User: The target is a DUF3024 domain-containing protein from Bacillota.

Target sequence: MVLNELIRRRVEKLLGDYCENRIPMHVRNKIKLGYGIRGNSVTLFEERKSYQGEEWIKTNIAQFRYNQDDNKWSLYWWRHTGRWYRYEDVKPNSNFEVLLEEVEKDPLCIFWG

Starting binder sequence: MKLSFEELERLREALKILRKIRDALIASEDVDDEALDIVHDISGRIKYIFEKAFDDDPDMFEEYRRRRRRQ

This is the structural model for those sequences.
């Protein structure tokens, strides 16, 4: 299953702007936000360069999964177990921005913490 | 491990404070890489405790989420 082209373009615009605006330009050689789209899943992640090492460390932040049957997005969060877990405080929603706003607000401190 | 609502709230508040410190370090023109790594490490360790509490007491965590949502 892959995203419809209109949906994909909207997601790319929203996440591209989000990633660009959240990280100041002067630190992007050390910290950057990225996203990947694979099938119906969109993954937001952060990469940073450790002080003592030269390798980039990737931290998964959020995953948005599109269900074509009801045209709604579901939000998932990453846990230290190495698994994605459904974020229950926001129900599936057709408006991707609603879920992205929840990630930015992060009221439980589980996305960005 | 079983934590009360108040203990879970203290962990979340600590994470919020550390996020503000991280934001201030990143906003600095002369970013201190060592300080940033330390803040990141501490945040990760606290978040681990927070997540383990979810695993150890799902009922309390469900109640925690419900009460947080109503505030």
């Amino acid at each position: 299953m892959v995203l419809n082209e209109l949906i994909r373009r909207r997601v790319e615009k929203l996440l591209g702007d989000y990633c660009e605006n959240r990280i100041p330009m002067h630190v992007r050689n050390k910290i950057k936000l990225g996203y990947g789209i694979r099938g119906n899943s969109v993954t937001l992640f952060e990469e940073r360069k450790s002080y003592q090492g030269e390798e980039w460390i990737k931290t998964n932040i959020a995953q948005f999964r599109y269900n074509q049957d009801d045209n709604k997005w579901s939000l998932y969060w990453w846990r230290h177990t190495g698994r994605w877990y459904r974020y229950e405080d926001v129900k599936p929603n057709s408006n991707f921005e609603v879920l992205l706003e929840e990630v930015e607000k992060d009221p439980l401190c589980i996305f960005w913490g | 491990m079983k934590l009360s609502f108040e203990e879970l709230e203290r962990l979340r508040e600590a994470l919020k404070i550390l996020r503000k410190i991280r934001d201030a370090l990143i906003a600095s023109e002369d970013v201190d890489d060592e300080a940033l790594d330390i803040v990141h490490d501490i945040s990760g360790r606290i978040k681990y405790i927070f997540e383990k509490a979810f695993d150890d007491d799902p009922d309390m965590f469900e109640e925690y989420r419900r009460r947080r949502r109503r505030q």

All structures and binding outcomes here are computed predictions, with no experiment behind them.

How does a design with L15→V, D37→Y, S43→T and Y48→H fare compared with the starting binder?

Model: It is predicted to fare about equally. On binder helix 2, Y37 still touches target Y51 but loses the aspartate's salt bridge to target R48 and hydrogen bond to the Y51 backbone. T43 settles against target G113, while V15 and H48 keep their respective target partners, C109 and H80. Gains may offset losses, but the substitutions cannot be judged separately. The starting binder remains the working design.

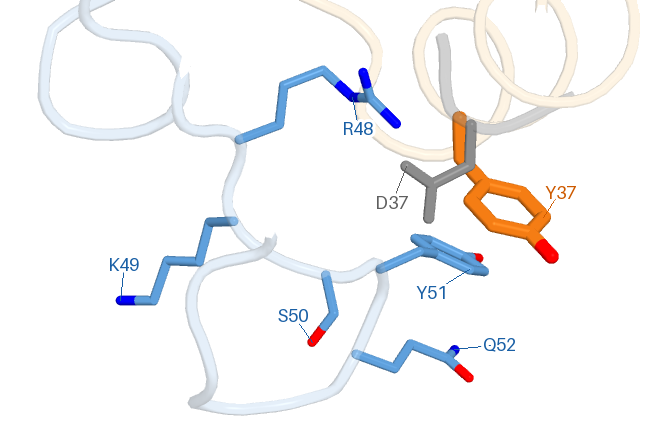
Close-up of D37→Y, with the old side chain in gray, the new one in orange and target residues, including R48, S50 and Y51, in blue. Only one of the repeated predictions is pictured each time, with dashes for its possible hydrogen bonds; a bond that most other predictions lack is treated as absent in the text.

User: Is binding preserved, improved or reduced following D37→E alone?

Model: Preserved, in the prediction. Glutamate keeps the negative charge, the salt bridge to target R48 and contact with target Y51. The hydrogen bond to the Y51 backbone and contact with target S50 disappear, apparently at little cost. The working design keeps D37.

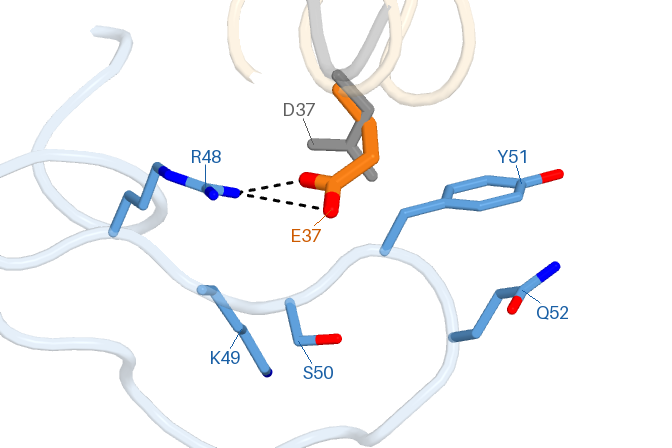
D37→E beside target R48, S50 and Y51.

User: Suppose I say S28→R would impair recognition of the target. Is that true?

Model: Not true; predicted recognition stays steady. This binder loop residue hydrogen-bonds to target H26 through its backbone, which arginine can do as well as serine. That probably explains the tolerance. The substitution is not carried forward.

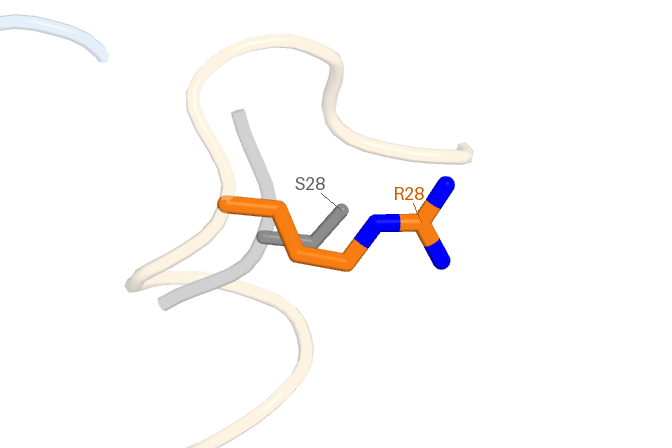
S28→R, with no target residue near enough to be drawn.

User: Does combining S43→N, K47→N, K52→I and F54→A help or hurt?

Model: It hurts predicted binding badly. All four lie on binder helix 2. K47 rests against target I110 and hydrogen-bonds to its backbone, whereas N47 only grazes that loop. I52 and A54 lose what were faint contacts, and a new bond from N43 to the backbone of target W112 evidently does not compensate. Losing the lysine is a plausible cause, though this design does not isolate it. None of the four is kept.

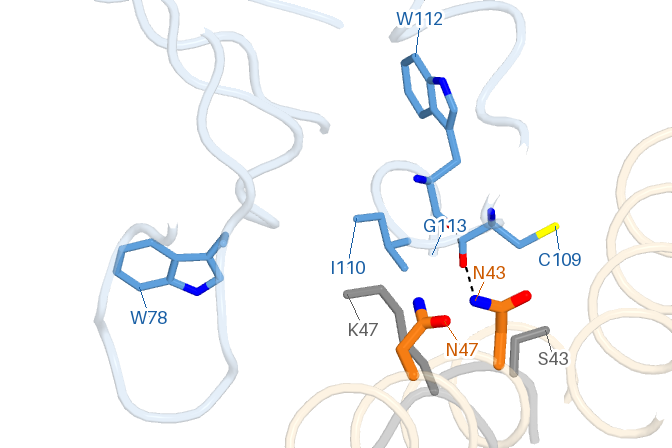
K47→N and S43→N near target I110, W112 and G113.

User: Is the F50→Q design worth synthesizing if my goal is tighter binding?

Model: Yes, likely so, since predicted binding improves. On binder helix 2, phenylalanine lies against target I110, while glutamine instead hydrogen-bonds to the backbone of target L108. Loops often leave backbone groups available for bonding, so an amide may suit this spot better than a nonpolar ring. F50→Q enters the working design.

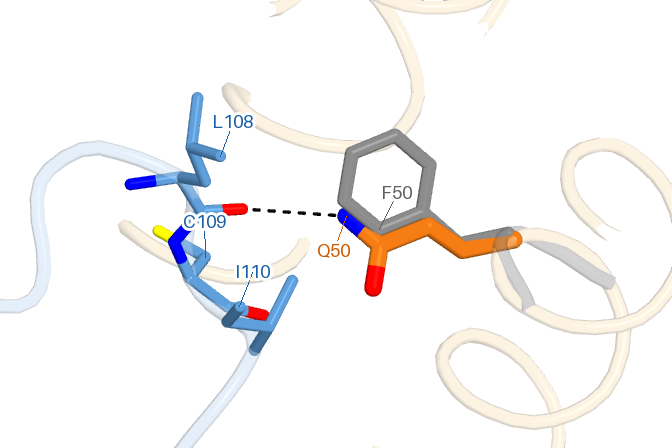
F50→Q beside target L108, C109 and I110.

User: How does a design with D33→L, Q50→R, Y64→Q and R68→K compare with that new working design?

Model: The two are predicted to bind about equally. On binder helix 2, L33 stays against target K30 and Y51 but cannot form the salt bridge to K30, while R50 bonds to the backbones of target L108 and C109. On helix 3, Q64 loses contact with target L108 and K68 retains it. These changes may cancel out, and none is adopted.

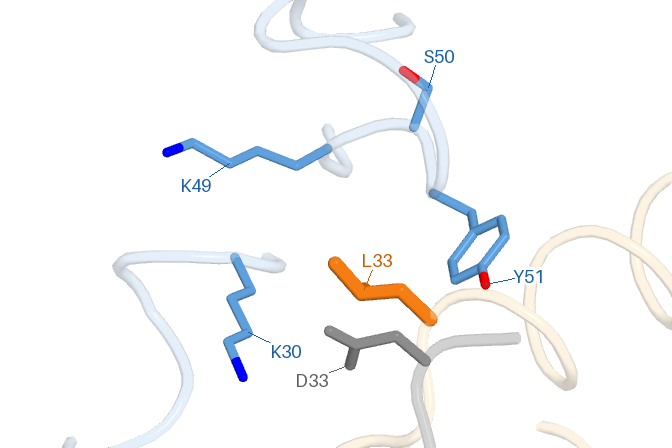
D33→L near target K30 and Y51.

User: After R68→E, is binding preserved, improved or reduced?

Model: It is expected to be preserved. Either side chain at this binder helix 3 position leans on target L108, which suggests that the contact depends little on charge. The working design retains R68.

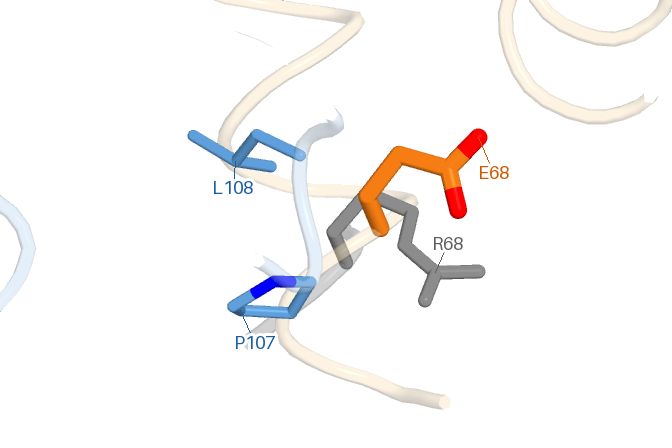
R68→E alongside target P107 and L108.

User: True or false: K47→D would impair recognition of the target?

Model: True; modelled recognition is impaired. In the working design, K47 hydrogen-bonds to the backbone of target I110 and touches target G113. Aspartate loses both interactions and merely brushes target C109. It is shorter and cannot donate a hydrogen bond to a backbone carbonyl, which probably accounts for the decline. K47 stays.

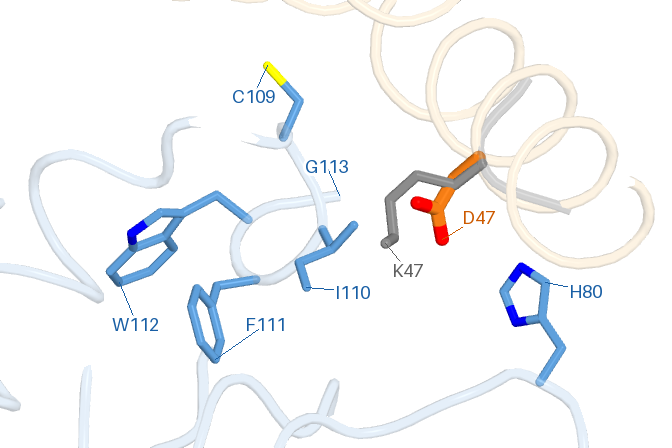
K47→D with the target loop from C109 to G113.

User: Does R12→M help or hurt?

Model: It hurts, according to the prediction. R12, on binder helix 1, lies across target L108 and C109, but methionine contacts only C109. Nearby, binder L15 also loses its contact with C109. Thinner coverage of this loop may be the reason, although binder Y64 and R68 gain hydrogen bonds to its backbone, so the explanation is incomplete. R12 is retained.

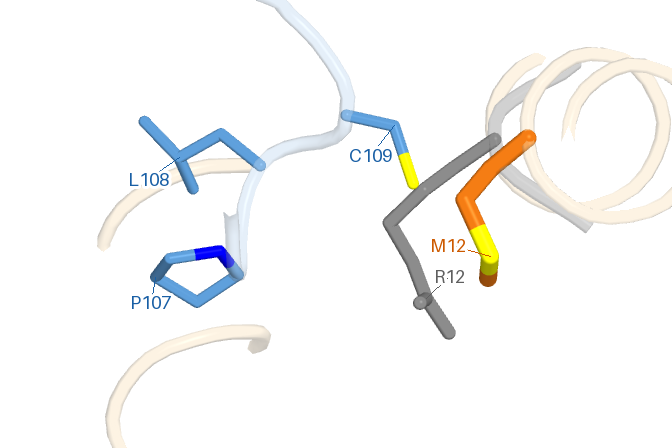
R12→M next to target P107, L108 and C109.

User: For tighter binding, is a design with K47→N alone worth making?

Model: No, it is predicted to bind worse. Asparagine hydrogen-bonds to the backbone of target C109, but gives up lysine's bond to target I110 and contact with G113. As both aspartate and asparagine fall short, lysine's reach, its positive charge or both seem to matter. The working design keeps K47.

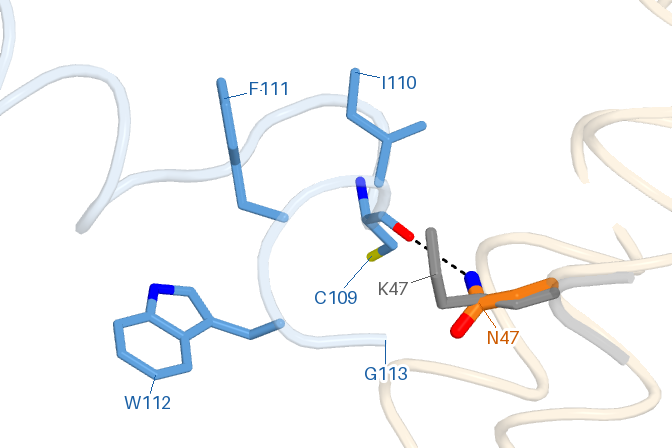
K47→N beside target C109, I110 and G113.

User: Briefly, how does E51→D fare against the working design?

Model: It fares better in the prediction. On binder helix 2, glutamate already contacts target W77, R79 and H80. Aspartate keeps those partners and adds a salt bridge to R79, along with a hydrogen bond to it from the binder backbone. Binder D55 gives up its own bridge to R79 and settles against H80. The shorter side chain seems to place the same charge more favorably. E51→D joins F50→Q in the working design.

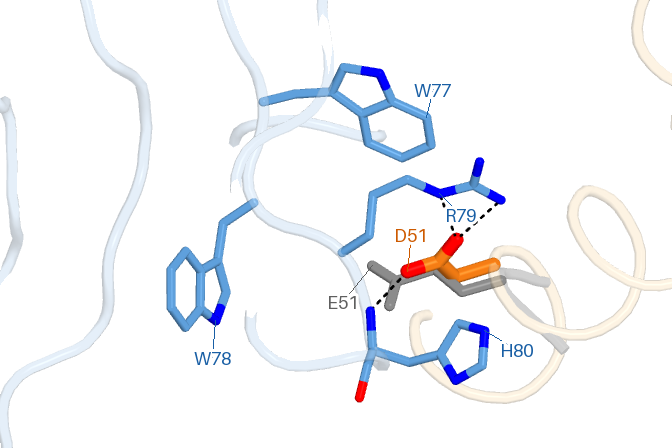
E51→D with target W77, R79 and H80.

User: Does F61→L leave binding preserved, improved or reduced?

Model: Predicted binding is reduced. F61, on binder helix 3, rests against target W77, while leucine makes no lasting contact with the target. Both are hydrophobic, so the size or flat face of the aromatic ring is probably what allows it to meet the tryptophan. Leucine is not adopted.

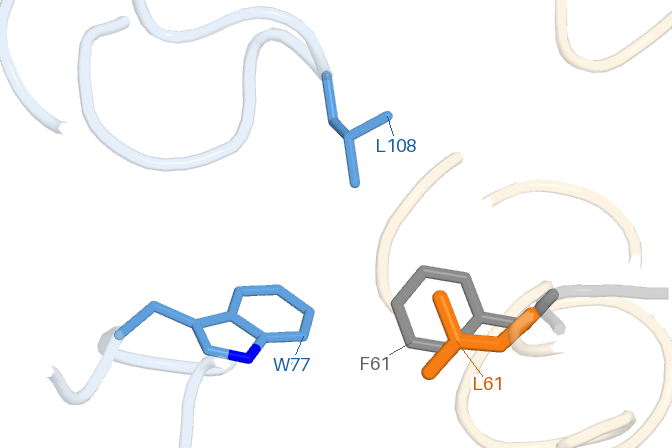
F61→L near target W77 and L108.

User: K16→E would impair recognition of the target. Is that so?

Model: No, computed recognition holds steady. K16, on binder helix 1, touches target C109, and glutamate hardly reaches it. Neither that contact nor the positive charge appears to contribute much. The working design is unchanged.

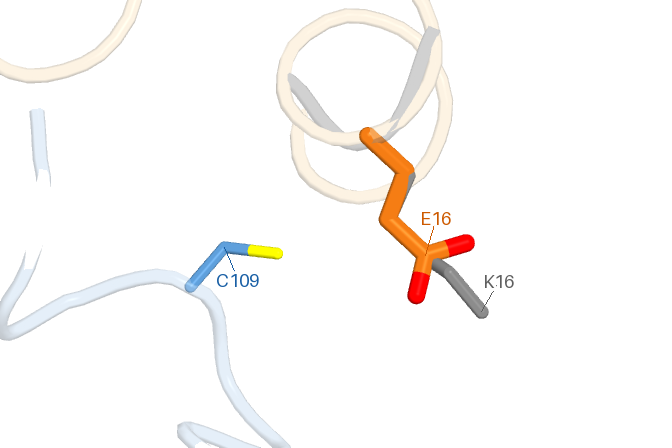
K16→E next to target C109.

User: Would R65→W help or hurt?

Model: It is predicted to hurt. R65, on binder helix 3, forms a salt bridge with target D89 and touches target L108. Tryptophan spreads over target W77, Y87, D89, L108 and I110 and hydrogen-bonds to D89, but has no charge to pair with it. Binder Q50 also loses its bond to the L108 backbone. The broader contact apparently cannot repay those losses, and R65 stays.

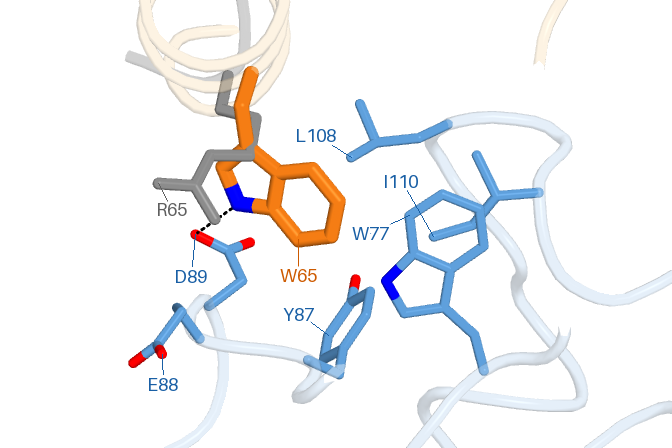
R65→W among target W77, Y87, D89, L108 and I110.

User: Would R22→K in the binder be worth synthesizing to tighten binding?

Model: Probably not; predicted binding looks unchanged. Lysine at this helix 1 position keeps the salt bridge to target E46 and avoids arginine's close approach to the target's own R22. Relieving that like-charge encounter brings no evident benefit, and either basic residue seems to serve. The working design keeps arginine.

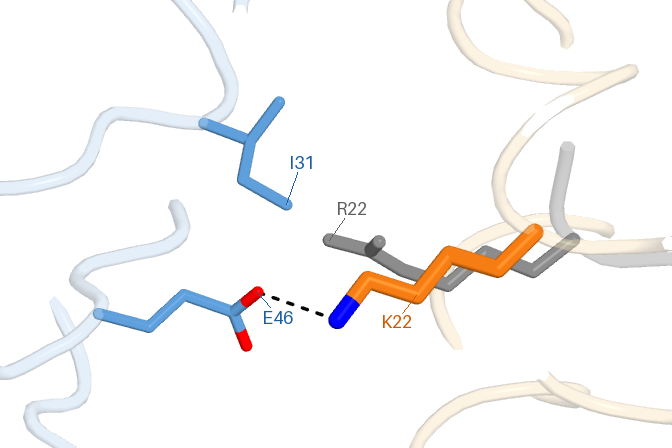
Binder R22→K near target I31 and E46.

User: How does a design combining D33→G, E34→R, H40→S and F61→Y fare relative to the working design?

Model: It is predicted to fare better. On binder helix 2, G33 loses the salt bridge to target K30 and contact with target Y51, while R34 still meets Y51 and S40 still meets target R48. On helix 3, Y61 keeps an aromatic ring against target W77. Elsewhere, binder R19 switches its salt bridge from target D106 to E104, and binder I26 gains contact with target I23. These contacts do not clearly explain the gain, and no single substitution can take the credit. All four enter the working design.

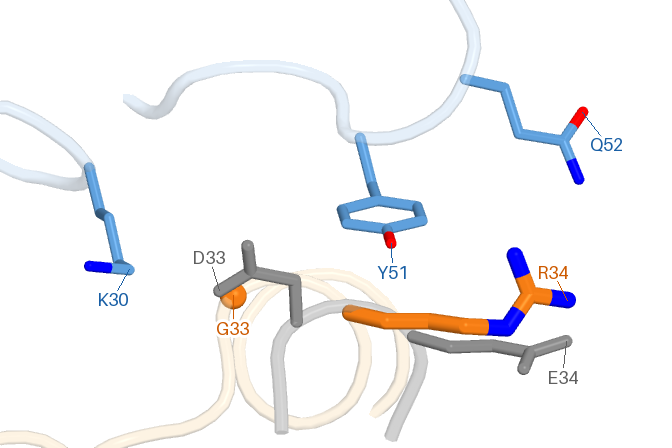
D33→G and E34→R beside target K30, Y51 and Q52.

User: On this new background, is binding preserved, improved or reduced by R65→W?

Model: Reduced again, in the model. Binder R65 now forms salt bridges with both target E88 and D89. Tryptophan trades them for uncharged contact with target Y87, E88, D89 and L108, and binder Q50 and Y64 lose hydrogen bonds to the target backbone at C109 and L108, respectively. The repeat suggests that this acidic loop prefers a positive partner to a bulky ring. R65 remains.

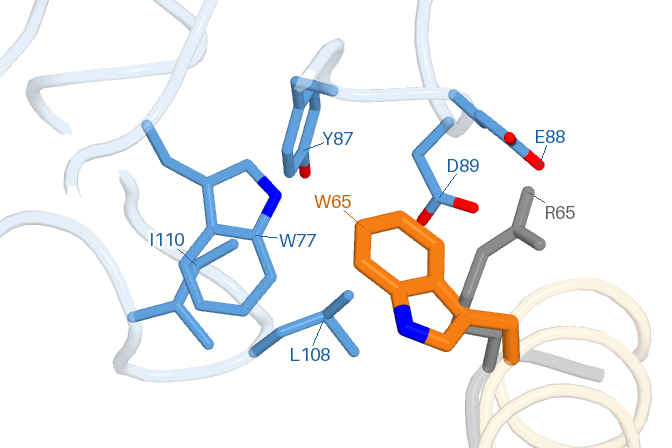
R65→W with target Y87, E88, D89 and L108.

User: Is it true that Y64→F would impair recognition?

Model: It is not; recognition is expected to stay level. Removing the hydroxyl from this binder helix 3 residue removes its hydrogen bond to the backbone of target L108, but the ring still sits against that leucine. The hydroxyl therefore looks dispensable. The working design keeps Y64.

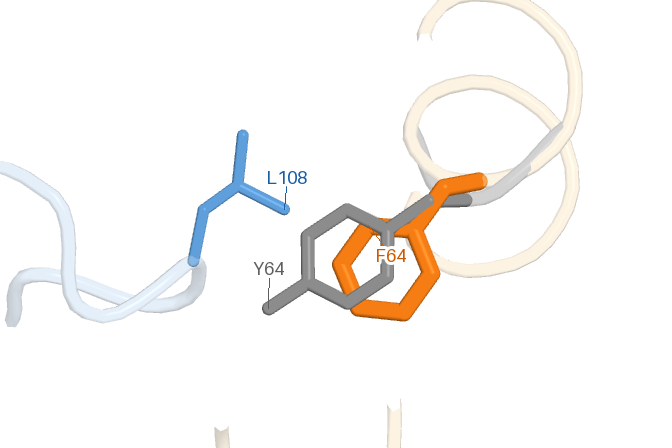
Y64→F against target L108.

User: If I want tighter binding, is the E62→Q design worth synthesizing?

Model: Probably not, as modelled binding is about the same. E62, on binder helix 3, sits near the like-charged target E88. Glutamine removes that charge but makes only glancing contact, and binder Y61 loses its contact with target W77. The repulsion may be weak, or its relief may be offset by such losses. E62 stays.

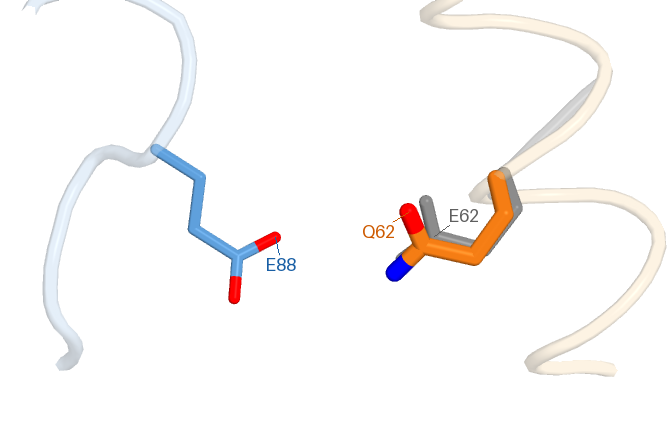
E62→Q near target E88.

User: Which design is best overall?

Model: The working design carrying D33→G, E34→R, H40→S, F50→Q, E51→D and F61→Y. It is predicted to bind far better than the starting binder, and its interface is modelled with confidence.

Final binder sequence: MKLSFEELERLREALKILRKIRDALIASEDVDGRALDIVSDISGRIKYIQDKAFDDDPDMYEEYRRRRRRQ

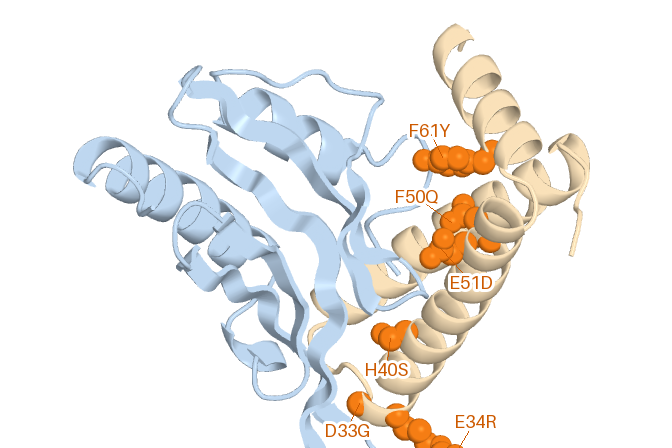
The whole final complex, with the target in pale blue, the binder in pale orange and the side chains that differ from the start as orange spheres.

User: What does this target want from a binder?

Model: The predictions favor a binder that covers the target loop from L108 to G113 and offers hydrogen bonds to its backbone. That means a long, positive lysine at binder position 47, glutamine over phenylalanine at 50, and arginine over methionine at 12. Beside that loop, they favor a short acid at binder position 51 for target R79, and an aromatic ring, phenylalanine or tyrosine, at 61 for target W77. Arginine at 65 suits the target's acidic E88 and D89.

Toward the other end of the site, the modelled salt bridges accept either arginine or lysine at binder position 22 for target E46, and either acid at 37 for target R48. Binder G33, R34 and S40 are supported only as a group with Y61, while positions 16, 28, 62, 64 and 68 tolerate the single substitutions tried.

The predictions argue against aspartate or asparagine at 47, methionine at 12, leucine at 61 and tryptophan at 65, even though that tryptophan touches more of the target than the arginine it replaces.